# Fitting a minibinder to an ArsR family regulator

The site on this ArsR family transcriptional regulator poses a problem of mixed chemistry. Its helices expose aromatic and aliphatic side chains beside charged ones, so a binder has to cover greasy surface without stranding a charge away from water.

Target sequence: MADALSAAAEPTRRRLLQLLATGPRTVNELAEHFTVTRSAISQHLAVLADAGLVTARKDGRQRFYRVVPAGIAQLRAEINRFWSTELELLVHDATGTATQQPEEPPQ

Starting minibinder, 85 residues: EKKYPSFEDLLDHFVERTTKRFKDKYGGDYEGLLNAMIKIMIKILMKKKEKRGGDSDSVDSIVEIIEETLEELKNNSSIDFLDFL

Predicted complex (target, then binder):
Amino acid sequence: MADALSAAAEPTRRRLLQLLATGPRTVNELAEHFTVTRSAISQHLAVLADAGLVTARKDGRQRFYRVVPAGIAQLRAEINRFWSTELELLVHDATGTATQQPEEPPQ
Amino acid sequence: EKKYPSFEDLLDHFVERTTKRFKDKYGGDYEGLLNAMIKIMIKILMKKKEKRGGDSDSVDSIVEIIEETLEELKNNSSIDFLDFL
């Protein structure tokens, strides 16, 4: 879990996940979207694969990368848990958890 | 007493606190991911506010917006993780 979030946090790796979400792609196809080297893209993909977020499959002479649905689902669940907590806090702010200072001034 | 005069003021507080809490939990290396996530969450909340029109700064309207978003998160139905990227 922490490895997946760490892997996804780097901007190039986030973009790679976004591209792969639309379908399997080769390193050459992915590299067209970046100014870094093909070797750098391969290194990023290895980090994502080690974190369980992508996998590669050989199809003929080409190697295609794709997202791993279970890894993506686990990452999504962690992010949704974070947001649920933050939105609950926001509800308290909006209702004026001003009841945190409910002591009415004497008058 | 109302702490925040408008939805936008409330959201400024939300962004500031959420940023701190995220960094405390996951570390500073996650800033790019956090920025993307906050951008999309704010977009979602503001879209719901616009849908409700001119009385949307009332406490009741703000709470409805937030609780609707919470319900959508619980149902795993409205927030696509990949849109956060």

All structures and binding effects here are model predictions, and experiments might show otherwise. Each round makes substitutions in the baseline, the best binder so far.

## Round 1

The Asp83Gly, Leu85Gln variant's predicted grip on the target is tighter than before. Binder position 85 gives up target Arg14, but binder Leu82 gains target Ile79, and binder Phe84 gains target Leu17 and Gln18. A flexible glycine may let these hydrophobic neighbours settle, though neither substitution is tested alone. Both enter the baseline.

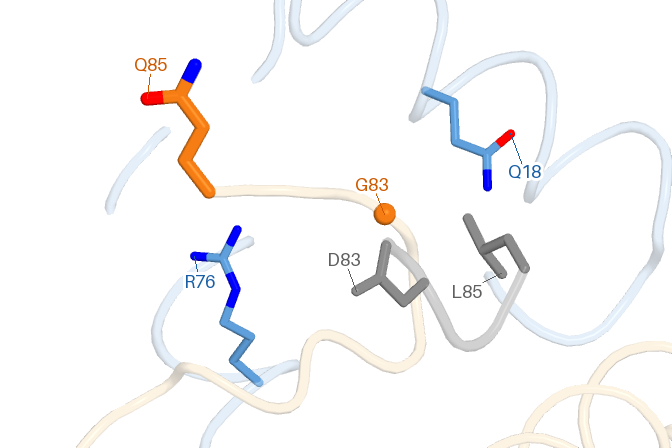
Leu85Gln and Asp83Gly, with the old binder laid onto the new pose: old side chains gray, new ones orange, and target Gln18 and Arg76 blue. Here and below, any dashes link polar atoms that lie close in one sampled model; the text follows the consensus of the predictions, so the two can differ.

## Round 2

With Arg17Pro, Leu33Val, Met37Tyr and Leu82Val, predicted affinity falls sharply. Binder position 17 loses its salt bridge to target Asp93, and position 82 its backbone hydrogen bond to target Gln18. Proline probably also distorts the binder's first helix. The baseline stays.

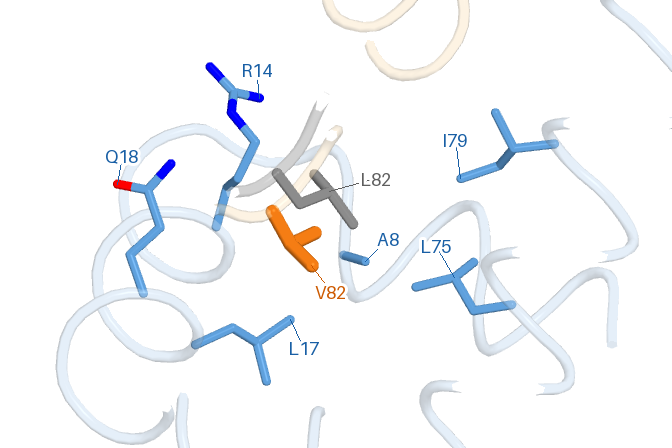
Leu82Val with target Ala8, Arg14, Leu17, Gln18, Leu75 and Ile79.

## Round 3

Swapping in Ile38Thr and Leu45Val is expected to leave a weaker binder. Binder Thr38 only grazes target Trp83, where isoleucine rested firmly, and Val45 loses faint contact with target Leu87 and Leu90. The smaller side chains may underfill the interface, and neither is kept.

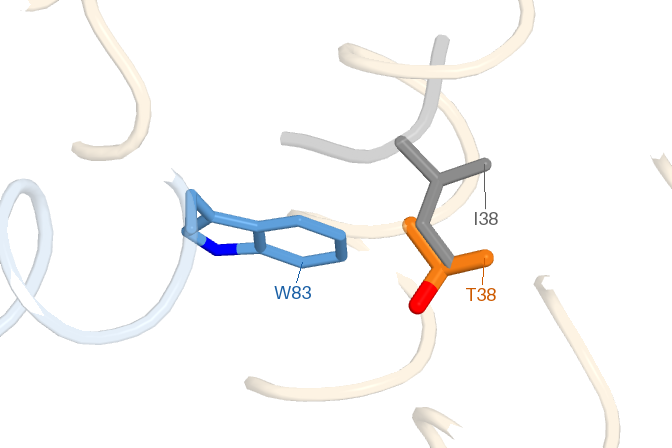
Ile38Thr with target Trp83.

## Round 4

With Leu10Phe, Leu73Met, Phe81Asn and Phe84Trp, the modelled interaction suffers badly. All the replaced residues make nonpolar contacts in the baseline, including binder Phe81 with target Ile79 and Trp83. The variant cannot be placed reliably, so no new contacts explain the loss. The baseline stands.

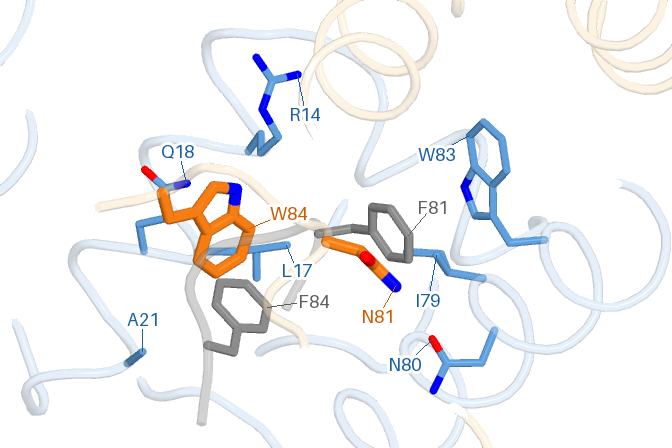
Phe84Trp and Phe81Asn laid onto the earlier pose, with target Leu17, Gln18, Ile79 and Trp83.

## Round 5

The Lys3Leu, Thr18Ser, Leu33Phe, Phe84Leu variant's computed grip is tighter than the baseline's. Binder Phe33 keeps target Leu5 and Ala9 and also reaches Arg14 and Ile79. Binder Ser18 preserves the hydrogen bond to target Glu86, Leu84 retains phenylalanine's partners, and Leu3 makes no lasting contact. The ring at 33 plausibly fills spare room, but its effect is not isolated. All four substitutions carry forward.

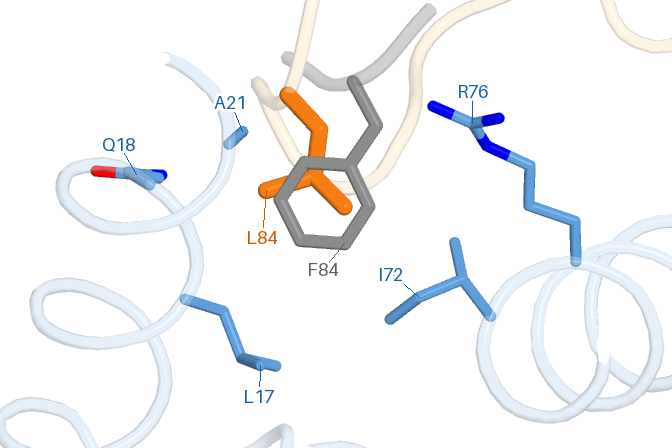
Phe84Leu with target Leu17, Gln18, Ala21, Ile72 and Arg76.

## Round 6

Predicted affinity drops steeply with Leu10Ile, Phe33Met, Glu67Ile and Phe81Tyr. Binder Ile10 lets go of target Asp93 and Ala94, and Met33 of target Arg14 and Ile79. Binder Tyr81 adds a hydrogen bond to target Asn80, apparently too little to offset the lost packing. None is kept.

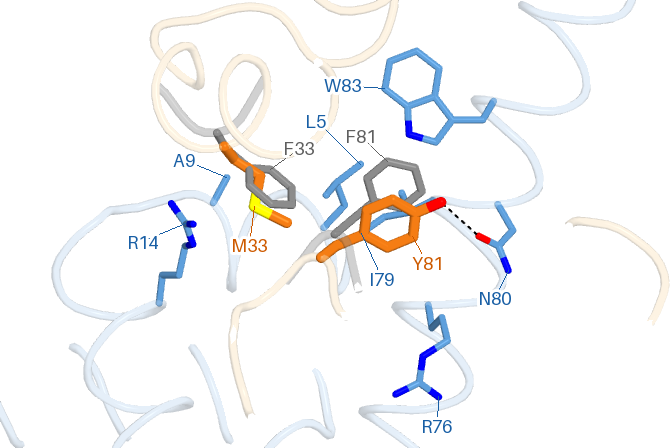
Phe33Met and Phe81Tyr with target Arg14, Ile79, Asn80 and Trp83.

## Round 7

Introducing His13Tyr, Phe33Leu, Met37Gln and Gly83Ser is predicted to weaken the binder. Its position 13 loses the hydrogen bond to target Asp93, and Leu33 falls short of target Ile79. Binder Gln37 gains a hydrogen bond to target Trp83, which may not repay the cost of burying an amide. The baseline holds.

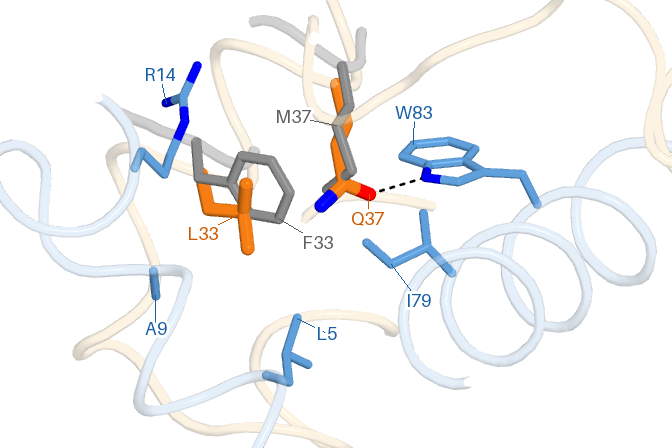
Phe33Leu and Met37Gln with target Leu5, Ala9, Arg14, Ile79 and Trp83.

## Round 8

Under Leu3Ile, Leu10Lys, Tyr30Arg and Leu84Arg, the computed interaction suffers severely. No trustworthy bound arrangement emerges, so the cause is uncertain. Charges replace binder Leu10, which lay against target Leu90, and Leu84, which lay against target Leu17 and Ile72. Such greasy surroundings probably compensate poorly for lost water. The variant is dropped.

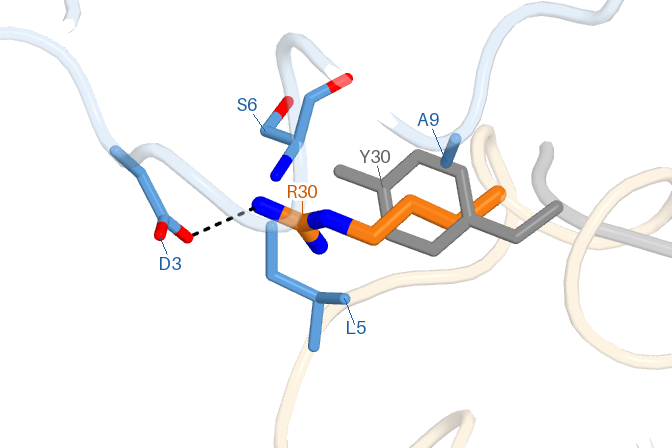
Tyr30Arg with target Asp3, Leu5, Ser6 and Ala9.

## Round 9

The Tyr4Phe, Phe81Pro variant's modelled grip is far looser. Binder Phe4 still meets target Asp93 and adds Thr97, while binder Pro81 keeps target Ile79 but loses Trp83. Removing an aromatic partner and constraining the loop could both contribute. The baseline is unchanged.

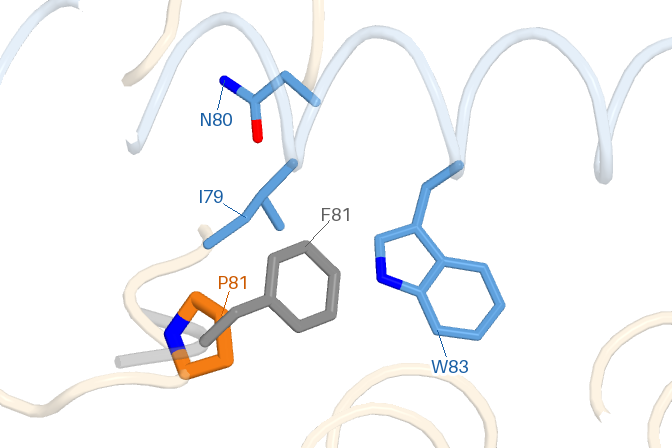
Phe81Pro with target Ile79, Asn80 and Trp83.

## Round 10

With Leu11Phe, Phe14Tyr, Arg21Ala and Ala36Ile, computed affinity decreases greatly. Binder Ala21 touches target Phe82 but loses arginine's contact with Leu89 and salt bridge to Glu86. Binder Tyr14 keeps the same partners, though its hydroxyl may be awkward to bury. Nothing carries forward.

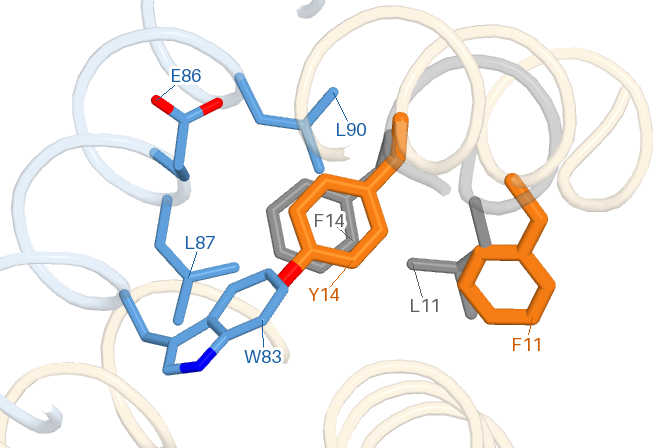
Phe14Tyr and Leu11Phe with target Trp83, Glu86, Leu87 and Leu90.

## Round 11

Swapping in Tyr4Phe, Ile38Ala, Leu73Val and Leu84Val is expected to weaken binding. Binder Ala38 and Val73 withdraw from target Trp83, Val84 loses target Ile72, and Phe4 loses target Asp93. The shortened aliphatic side chains seem unable to span the same space. The baseline remains.

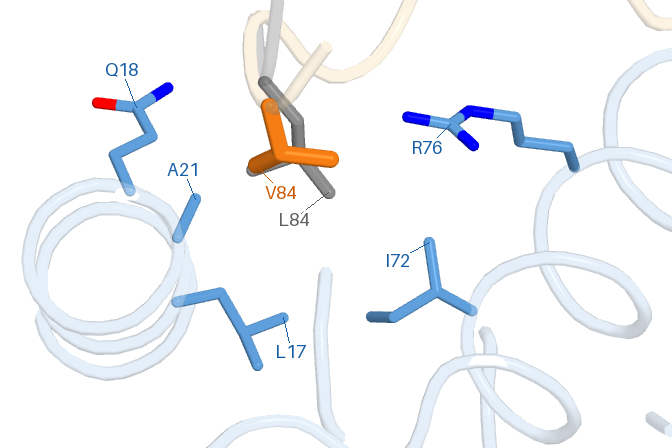
Leu84Val with target Leu17, Gln18, Ala21, Ile72 and Arg76.

## Round 12

With Met37Asn and Ile38Ala, the predicted interaction suffers. Binder Asn37 gains a hydrogen bond to target Trp83, while Ala38 only brushes that ring. As in round 7, a polar bond accompanies a net loss, suggesting that the indole prefers hydrophobic cover. Neither is kept.

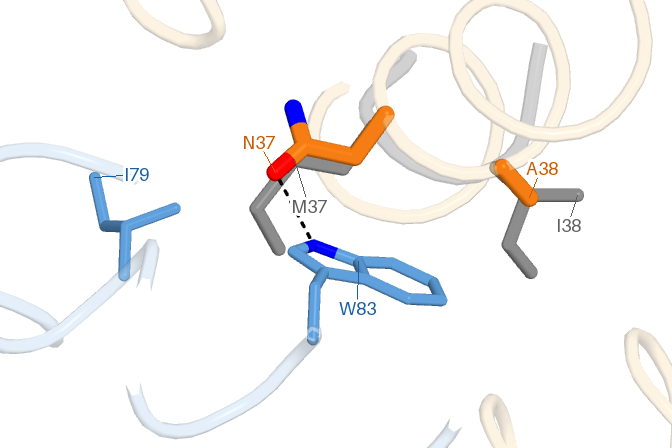
Met37Asn and Ile38Ala with target Ile79 and Trp83.

## Round 13

The Phe22Tyr, Tyr30Phe, Phe81Tyr, Leu82Met variant's predicted grip is much looser. Binder Tyr22 loses target Leu5, and Met82 trades target Leu75 and Ile79 for Ala8 and Arg14. Binder Tyr81 again bonds to target Asn80, but the disturbed nonpolar contacts may matter more. The baseline stays.

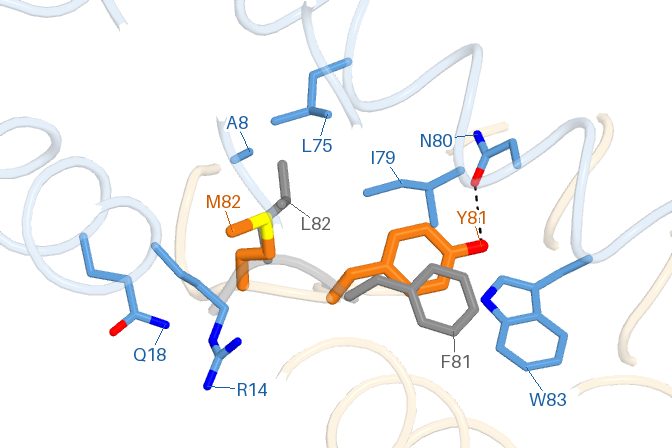
Leu82Met and Phe81Tyr with target Ala8, Arg14, Leu75, Ile79 and Asn80.

## Round 14

With Ser77Gly and Gly83Lys, modelled affinity is roughly maintained. Binder Gly77 now skims target Asn80, and Lys83, like glycine, hardly meets target Gln18. Both loop positions appear peripheral. Without a clear gain, the baseline stands.

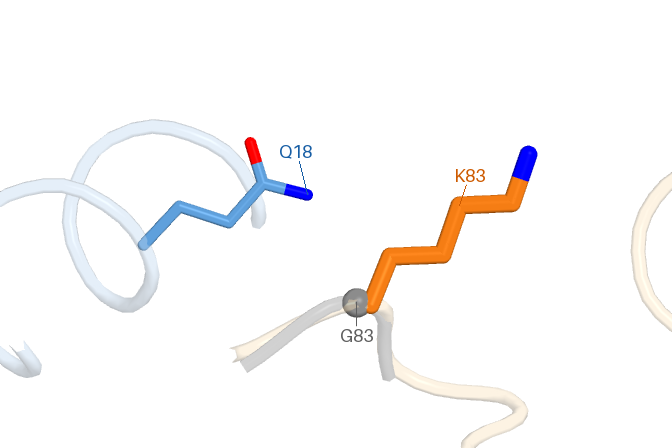
Gly83Lys with target Gln18.

## Round 15

Introducing Leu73Ser and Asp80Glu is predicted to leave a far weaker binder. Its Ser73 loses target Trp83, Ser84 and Leu87. Binder Glu80 keeps aspartate's charge but not its salt bridge to target Arg76, perhaps because the extra length misplaces the carboxylate. Either loss could dominate, and both substitutions are dropped.

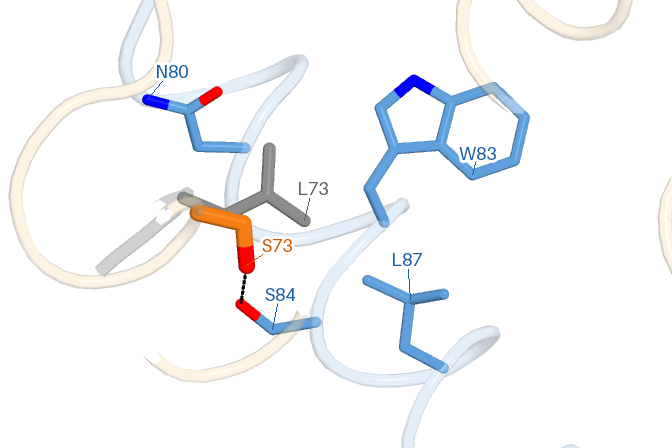
Leu73Ser with target Asn80, Trp83, Ser84 and Leu87.

## Round 16

With Leu11Asp and Tyr26Leu, the computed interaction suffers. Binder Leu26 still meets target Leu5 but lacks the hydroxyl to bond with Glu78. Binder Asp11 may unsettle its helix, since nearby Leu10 and Phe14 both shed contacts. Neither is kept.

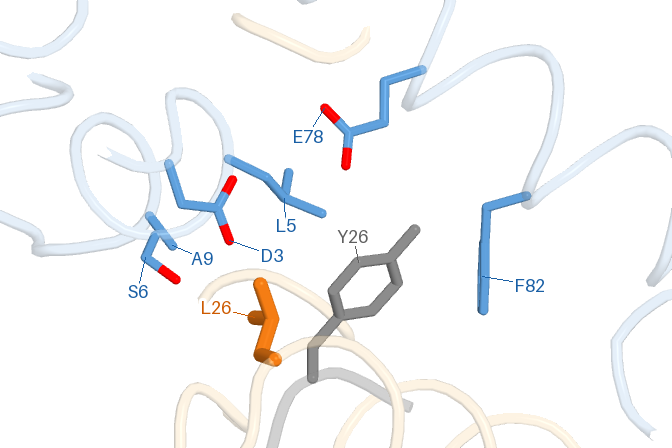
Tyr26Leu with target Leu5, Glu78 and Phe82.

## The resulting design

The best design comes from round 5 and carries Lys3Leu, Thr18Ser, Leu33Phe, Asp83Gly, Phe84Leu and Leu85Gln. Its predicted binding is far better than the starting design's, and its interface is modelled with confidence.

Final sequence: EKLYPSFEDLLDHFVERSTKRFKDKYGGDYEGFLNAMIKIMIKILMKKKEKRGGDSDSVDSIVEIIEETLEELKNNSSIDFLGLQ

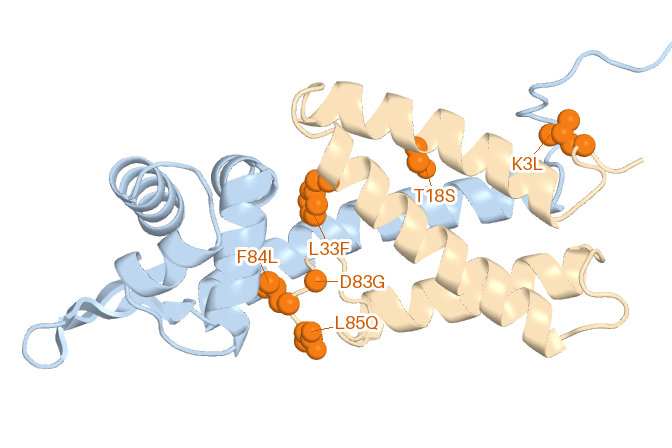
The final complex, with the target pale blue, the binder pale orange and side chains that differ from the start as orange spheres.

## What this target wants

The predictions favor close hydrophobic cover of target Ile79, Trp83, Leu87 and Leu90. The binder supplies it through phenylalanines at 14, 33 and 81, leucines at 10 and 73, Ile38, and methionines at 37 and 41. In its tail, Leu82 extends the cover to target Leu75, and leucine or phenylalanine at 84 fits against target Leu17 and Ile72.

Around this core, the favored designs answer the target's charges: binder His13 and Arg17 meet target Asp93, binder Ser18 and Arg21 meet target Glu86, binder Tyr26 meets target Glu78, and binder Asp80 meets target Arg76.

The predictions disfavor shrinking binder positions 38 or 73, adding charge at 10 or 84, placing proline in the first helix, replacing Phe81 or Leu82, and trading nonpolar packing for a new hydrogen bond. Because every round combines substitutions, each single-position preference remains an inference.